# Fitting a helical minibinder to the flavin reductase RutF

A phenylalanine on a strand, with isoleucines and histidines on the strands nearby, marks the site examined here. The target is the NADH-FMN oxidoreductase RutF of Micromonospora violae, a member of the flavin reductase (DIM6/NTAB) family, and the binder is a 63-residue minibinder that meets it with two helices. The structures and binding effects described here, however plausible, are computed and not measured.

Target sequence: MAHQGMVSAEELRSAMRTFPTGVVALTSVREGRPVGATLGSFFSISLRPALVGFSISRDSATWRSIGRSGRLGIDVLAFDQESVGLALAASGDDKFEGISWRWSDNGLPIIDGCNAHFECRVENCHRAGDHFIVVARVEEVRRLRDVPPLVHCDRNFHQLAVVSAHYAGS

Starting binder: SKEEEAKFLAASIQQIKNTMNYVRAAIAEAEESGEDPSELRQILAVLQARLDAIEAWYREVLS

Computed backbone of the complex, before any changes:
Amino acid sequence: MAHQGMVSAEELRSAMRTFPTGVVALTSVREGRPVGATLGSFFSISLRPALVGFSISRDSATWRSIGRSGRLGIDVLAFDQESVGLALAASGDDKFEGISWRWSDNGLPIIDGCNAHFECRVENCHRAGDHFIVVARVEEVRRLRDVPPLVHCDRNFHQLAVVSAHYAGS
Amino acid sequence: SKEEEAKFLAASIQQIKNTMNYVRAAIAEAEESGEDPSELRQILAVLQARLDAIEAWYREVLS
């Protein structure tokens, strides 16, 4: 084990369980069907060009589906979408069963009731241990609802007040 | 309330710090493999600026 700068997977998981995270749904299409996974990391990188980023496990089946096409959706889940967040965090097939969703004009899933929908193309992908840091170019963005976001803390989802983020260079 | 706002800001701070750690790990891997880390350093700078802004807001809420 490398001394210092190495954190065990169990220690990292334990620490992260005590802090809330914002929840987004990463989506794509496989064989004409929607696929998706919940993420707790999503951030703006640049306004011009419009770039966003996220981290995702290298083992993610949803990421594998995106890698083939390079196209992905990101839906910011609303406070009342805990069941959607839980369904997409689970392992297995048929995650979209019981989720209300529709196709976008560009053939990506839109989860009904989300706060915002982004349609993106992968621009770059950086290895970060057992994860990737993905950079995606935003091709479309829509604000759909103006309600508090869904947040995640210790395997439970909670409603919290939405606060403004400050962007550097804005 | 101030208490709710403070909790949200503290959680946001930790989320950003955790993401920055992944980005730092990616920078290290890029440097070891001879790949260009410039985009990752840009991402780290953006996250650092956001962290600084949120921490300043958090301090203001606590005052």
């Amino acid at each position: 084990m490398a001394h210092q700068g190495m954190v065990s997977a169990e220690e990292l998981r334990s620490a992260m369980r005590t802090f809330p995270t914002g929840v987004v749904a990463l989506t794509s299409v496989r064989e004409g069907r929607p696929v998706g996974a919940t993420l707790g990391s999503f951030f703006s990188i640049s306004l011009r060009p419009a770039l966003v980023g996220f981290s995702i496990s290298r083992d993610s089946a949803t990421w594998r589906s995106i890698g083939r096409s390079g196209r992905l959706g990101i839906d910011v889940l609303a406070f009342d979408q805990e069941s959607v967040g839980l369904a997409l965090a689970a392992s297995g097939d048929d995650k979209f069963e019981g989720i209300s969703w529709r196709w976008s004009d560009n053939g990506l899933p839109i989860i009904d009731g989300c706060n915002a929908h982004f349609e993106c193309r992968v621009e770059n992908c950086h290895r970060a241990g057992d994860h990737f840091i993905v950079v995606a170019r935003v091709e479309e963005v829509r604000r759909l609802r103006d309600v508090p976001p869904l947040v995640h803390c210790d395997r439970n989802f909670h409603q919290l007040a939405v606060v403004s983020a400050h962007y550097a260079g804005s | 309330s101030k208490e709710e706002e403070a909790k949200f800001l503290a959680a946001s701070i930790q989320q950003i710090k955790n993401t920055m750690n992944y980005v730092r790990a990616a920078i290290a891997e890029a440097e070891e493999s001879g790949e260009d880390p410039s985009e990752l350093r840009q991402i780290l700078a953006v996250l650092q600026a956001r962290l600084d802004a949120i921490e300043a807001w958090y301090r203001e809420v606590l005052s």

Every mutation is made in the binder. Each step is compared with the parent sequence, meaning the best design up to that point.

## 1. Y22L

Tyr22, on the binder's first helix, rests against target His131. Replacing it with leucine is predicted to improve binding greatly, and Y22L enters the parent sequence. Leu22 keeps the same partner, so the contacts alone do not explain the gain. A compact aliphatic group may fit beside the imidazole more easily than a long phenol, and leucine also favors helix formation.

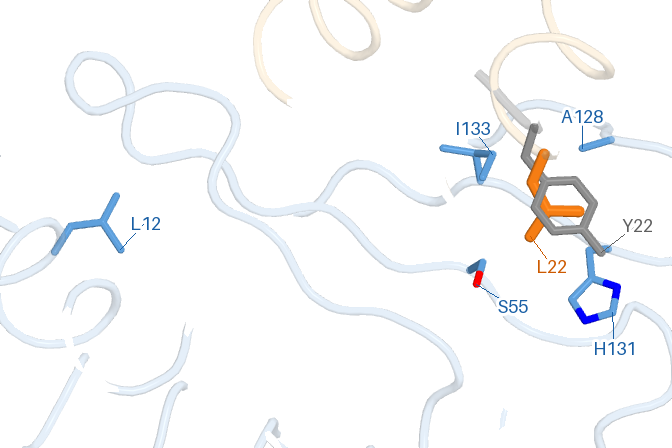
Y22L near target Ala128, His131 and Ile133, with the old side chain in gray, the new one in orange and target residues in blue. The close-ups each come from a single predicted structure, whose polar contacts are dashed; some don't hold up in repeat predictions, and the text doesn't count them.

## 2. N18W

Asn18, one turn earlier on the first helix, has no lasting contact with the target. Tryptophan here leaves predicted binding essentially unchanged, and the parent sequence stands. The indole reaches target His131 and His158, but the binder also shifts position. That adjustment may cancel whatever the added surface offers.

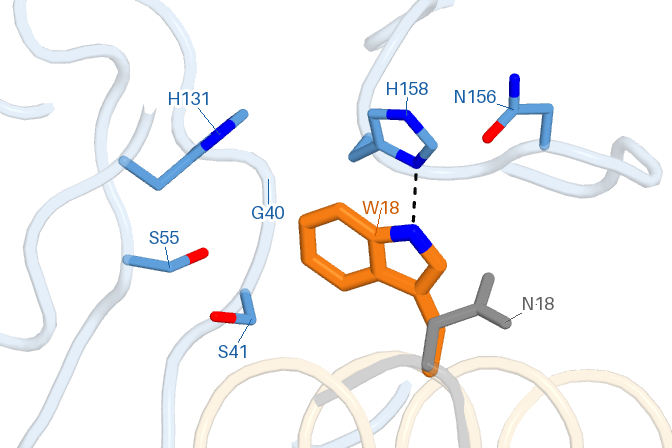
N18W with target Ser55, His131, Asn156 and His158.

## 3. I43M

The binder's Ile43, on the second helix, lies against target Phe43 and Ile45. Methionine is computed to be strongly unfavorable and is rejected. The variant has no reliable docked position, so its contacts cannot be read. Both side chains are nonpolar, which suggests that shape matters: short, branched isoleucine may fill a space that a longer, flexible chain fits poorly.

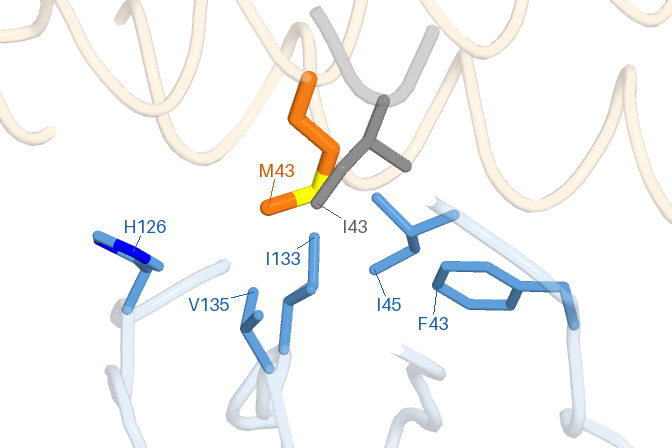
I43M with target Phe43, Ile45, His126, Ile133 and Val135.

## 4. E4N, Q15L, L47M and W57Y

On the first helix, Glu4 has no regular partner, while Gln15 touches target Thr21 and hydrogen-bonds to the backbone of target Gly40. On the second, Leu47 meets target Phe43, and Trp57 grazes target Tyr167, Ala168 and Gly169. Together the mutations are predicted to impair binding severely, and none is kept. The binder can no longer be placed with confidence. Losing the Gln15 hydrogen bond or disturbing the fit at Leu47 could contribute, but the effects cannot be separated.

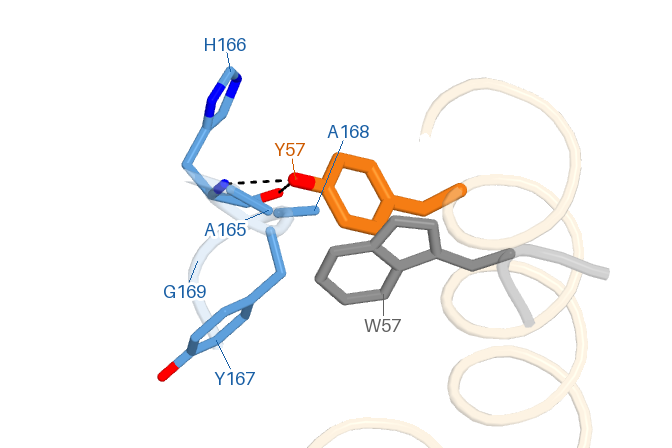
W57Y with target His166, Tyr167, Ala168 and Gly169.

## 5. L40F

Leu40, on the second helix, leans on target His126. Phenylalanine is predicted to impair binding sharply, so leucine stays. No dependable complex emerges. Although an aromatic ring can stack with histidine, this space probably lacks room for a broad, rigid group.

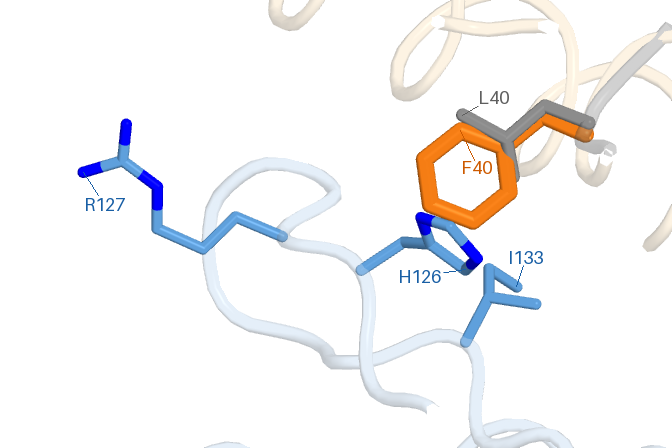
L40F, superimposed on the parent's pose, with target His126, Arg127 and Ile133.

## 6. S12D

Ser12, on the first helix, sits against target Thr21 and forms a hydrogen bond with it. The change to aspartate is computed to be highly unfavorable and is discarded. The binding geometry becomes uncertain. A carboxylate is larger than a hydroxyl and costlier to strip of water, and either property could be a liability so close to the target's loop.

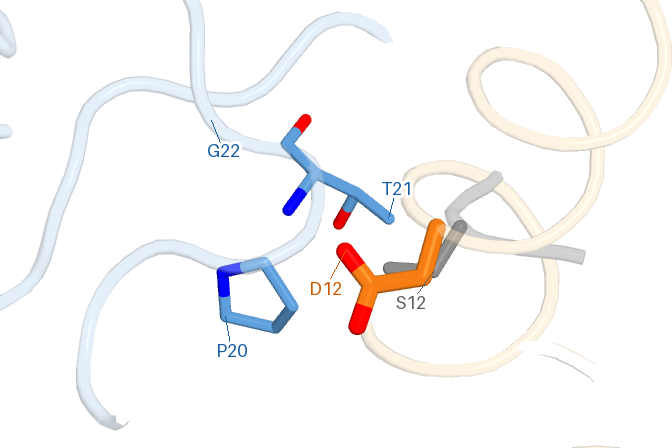
S12D, superimposed on the parent's pose, with target Pro20, Thr21 and Gly22.

## 7. S12A, Q15M, T19L and W57Q

Ser12 and Gln15 both touch target Thr21, hydrogen-bonding to that residue and to the target's Gly40 backbone, respectively. Thr19, also on the first helix, contacts target Ser41 and Phe43, and Trp57 skims target residues 167 to 169. The combination is predicted to impair binding, and the parent sequence is retained.

Ala12 and Gln57 have no persistent partners, Met15 meets target Phe19, and Leu19 keeps only target Phe43. The new nonpolar contact may not repay the lost polar ones, though no single mutation can be blamed.

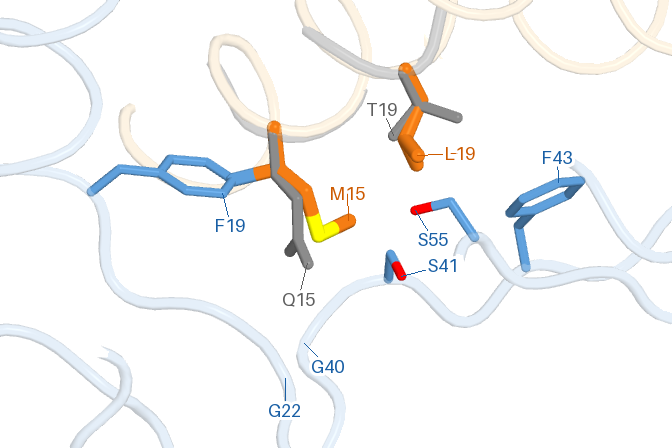
Q15M and T19L, with the parent superimposed on the new pose, near target Phe19, Gly40, Ser41 and Phe43.

## 8. A26Q

Ala26, on the first helix, faces target Ala128. Glutamine is computed to be very unfavorable and is not adopted. The model finds no convincing placement for this variant. Contact between two alanines implies a close approach of the backbones, which a longer side chain would probably obstruct.

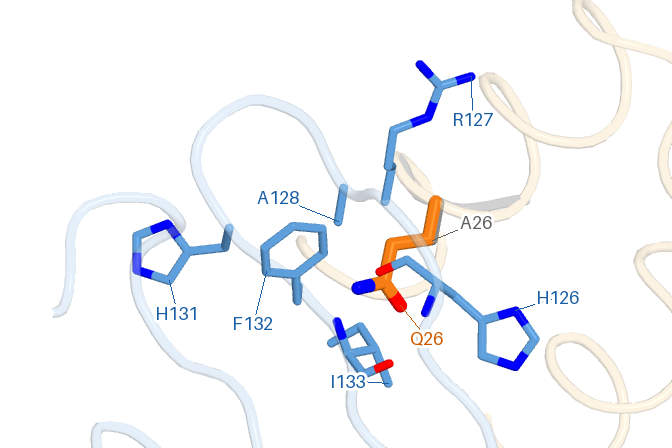
A26Q, superimposed on the parent's pose, with target Arg127, Ala128, His131 and Ile133.

## 9. F8W, T19H, I54Q and W57M

Phe8, early in the first helix, contacts target Val151, Val163 and Tyr167, and Thr19 meets target Ser41 and Phe43. On the second helix, Ile54 brushes target Thr21, and Trp57 lightly touches target residues 167 to 169. This set is predicted to impair binding greatly and is dropped. Without a trustworthy structure, the cause remains open. Crowding by the larger rings at positions 8 and 19 is one possibility.

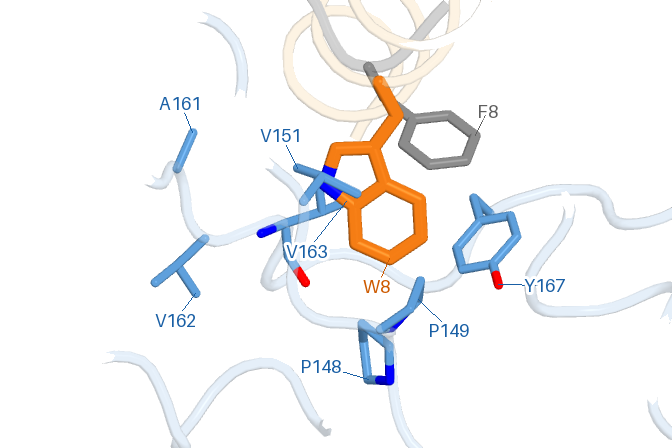
F8W, superimposed on the parent's pose, with target Pro149, Val151, Val163 and Tyr167.

## 10. S12R, T19S, L22T and L40P

Ser12 hydrogen-bonds to target Thr21, Thr19 touches target Ser41 and Phe43, and Leu22 and Leu40 adjoin target His131 and His126, respectively. The computed effect is strongly unfavorable, leaving the parent sequence as it is. No well-defined complex results. Proline could disrupt the second helix, arginine could crowd the target's loop, and the other two mutations remove nonpolar surface. Any of these might matter.

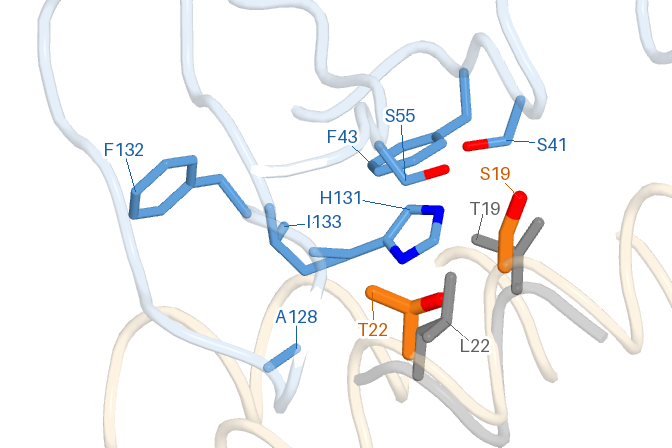
L22T and T19S, superimposed on the parent's pose, with target Ser41, Phe43, His131 and Ile133.

## 11. R50I

Arg50, on the second helix, makes only glancing contact with target Ser44. Isoleucine is predicted to impair binding severely, so arginine remains. The variant cannot be docked reliably, and so light a contact does not account for the loss. Arginine may help through its charge, or by supporting the helix better than a β-branched residue does.

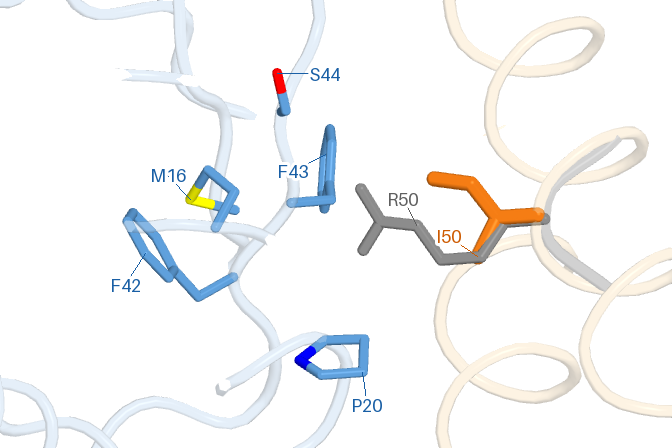
R50I, superimposed on the parent's pose, with target Met16, Pro20, Phe43 and Ser44.

## 12. F8V

Phe8 spans target Val151, Val163 and Tyr167. Shrinking it to valine is predicted to improve binding, and F8V joins Y22L in the parent sequence. Val8 retains only target Val163 in this model, so the gain comes with less contact. The smaller group may let the helix settle more comfortably, a reading consistent with the unfavorable tryptophan-containing variant of step 9.

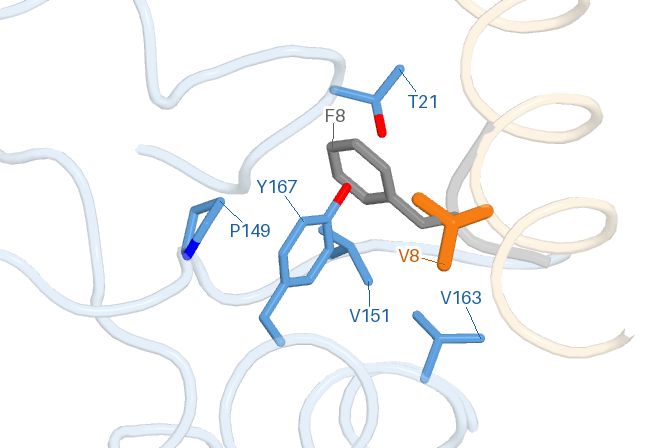
F8V with target Pro149, Val151, Val163 and Tyr167.

## 13. V23T

Val23, on the first helix, nestles against target Ile133. Threonine is computed to be unfavorable and is set aside. Thr23 scarcely reaches that isoleucine, although the binder's Gln15 gains contact with target Thr21. Valine and threonine are nearly the same shape, so the likely cost is putting a hydroxyl where a methyl group meets a nonpolar surface.

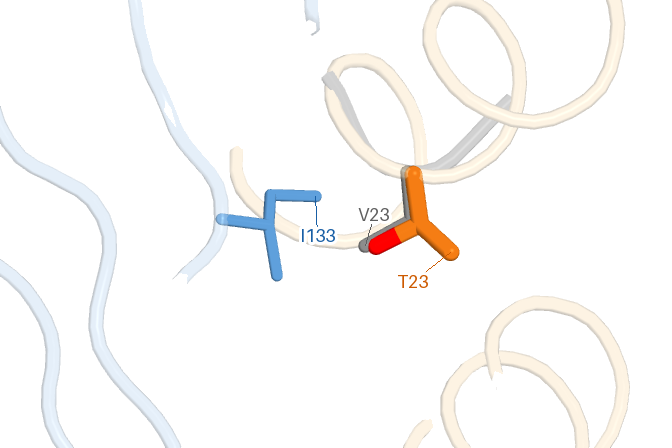
V23T with target Ile133.

## 14. E5A, K7R, S12A and E39Q

On the first helix, Glu5 grazes target His166, Lys7 has no consistent partner, and Ser12 now rests on target Thr21 without a hydrogen bond. On the second, Glu39 hydrogen-bonds to target Asn124 and His126 and lies against target Asn124 and Val135. The combination is predicted to improve binding, and all four mutations pass into the parent sequence.

Ala5 lightly touches target Val162 and Val163, Arg7 just reaches target Cys153, and Ala12 stays against target Thr21. Gln39 preserves both hydrogen bonds and the contact with target Val135. Removing two carboxylates may lower the cost of shedding water, but the credit belongs to the group. S12A also appears in the unfavorable set of step 7, so its own effect is unresolved.

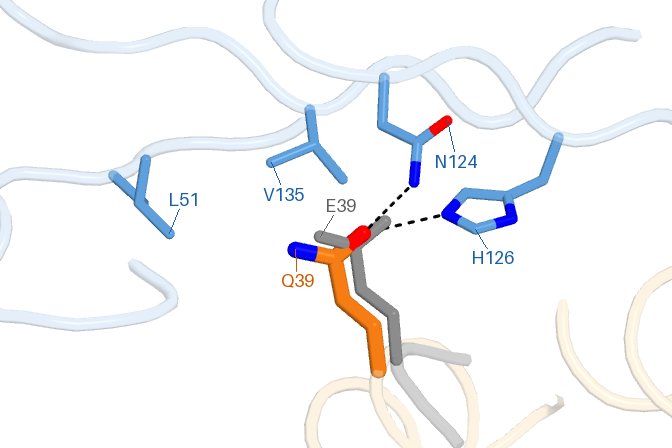
E39Q with target Leu51, Asn124, His126 and Val135.

## 15. I54L

Ile54 now sits against target Pro20. Its isomer leucine is computed to be roughly neutral, and the parent sequence keeps isoleucine. Leu54 makes lighter contact with the proline, and the binder's Trp57 loses its contact with target His166. This end of the interface appears to tolerate some loosening.

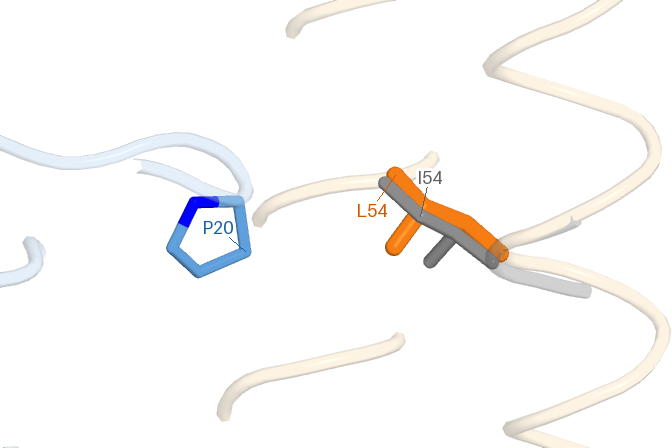
I54L with target Pro20.

## 16. E4T, A26G, L40V and V46S

Glu4 now touches target Val162, and Ala26 faces target Ala128. On the second helix, Leu40 contacts target His126 and Ile133, while Val46 skims target Ser44 and Ile45. These mutations are predicted to impair binding heavily and are not carried forward. The binder's placement is too uncertain to interpret. Each mutation shortens a side chain, and glycine also destabilizes helices, so poorer filling and a less stable fold could both contribute.

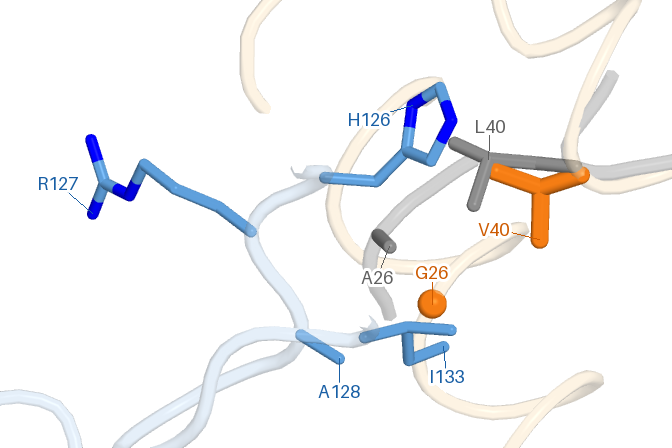
A26G and L40V with target His126, Arg127, Ala128 and Ile133.

## The resulting design

The best design is that of step 14, which carries E5A, K7R, F8V, S12A, Y22L and E39Q. It is predicted to bind far better than the starting binder, and its interface is modelled with confidence.

Final binder: SKEEAARVLAAAIQQIKNTMNLVRAAIAEAEESGEDPSQLRQILAVLQARLDAIEAWYREVLS

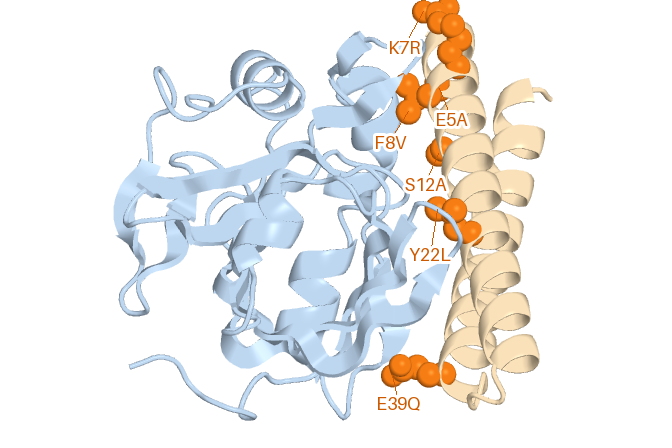
The final complex, with the target in pale blue, the binder in pale orange and side chains that differ from the start as orange spheres.

## What this target wants from a binder

The predictions favor a closely fitted, largely aliphatic center. The binder's Thr19, Ile43 and Leu47 gather around target Phe43, with Ile43 also reaching target Ile45. Binder Val23 and Leu40 cover target Ile133, and Leu40 adjoins target His126. Single mutations support isoleucine at 43, leucine at 40 and a nonpolar residue at 23, whereas positions 19 and 47 are changed only in groups.

Modest size is favored along the first helix: leucine at 22 beside target His131, alanine at 26 opposite target Ala128, and serine or alanine at 12 against target Thr21. Valine suits position 8, where in the final model it meets target Val151 and Leu160.

Polar contacts line the rim. Binder Glu29 forms a salt bridge with target Arg127 and a hydrogen bond to the target's Gly129 backbone, while binder Gln42 bonds to the backbone of target Ile45; neither is tested by mutation. At binder position 39, either glutamate or glutamine can bond to target Asn124 and His126.

In the binder, the predictions argue against aspartate at 12, threonine at 23, glutamine at 26, phenylalanine at 40, methionine at 43 and isoleucine in place of Arg50. Positions 18 and 54 appear more forgiving. Overall, they favor side chains matched to the available space and polarity over those that simply add surface.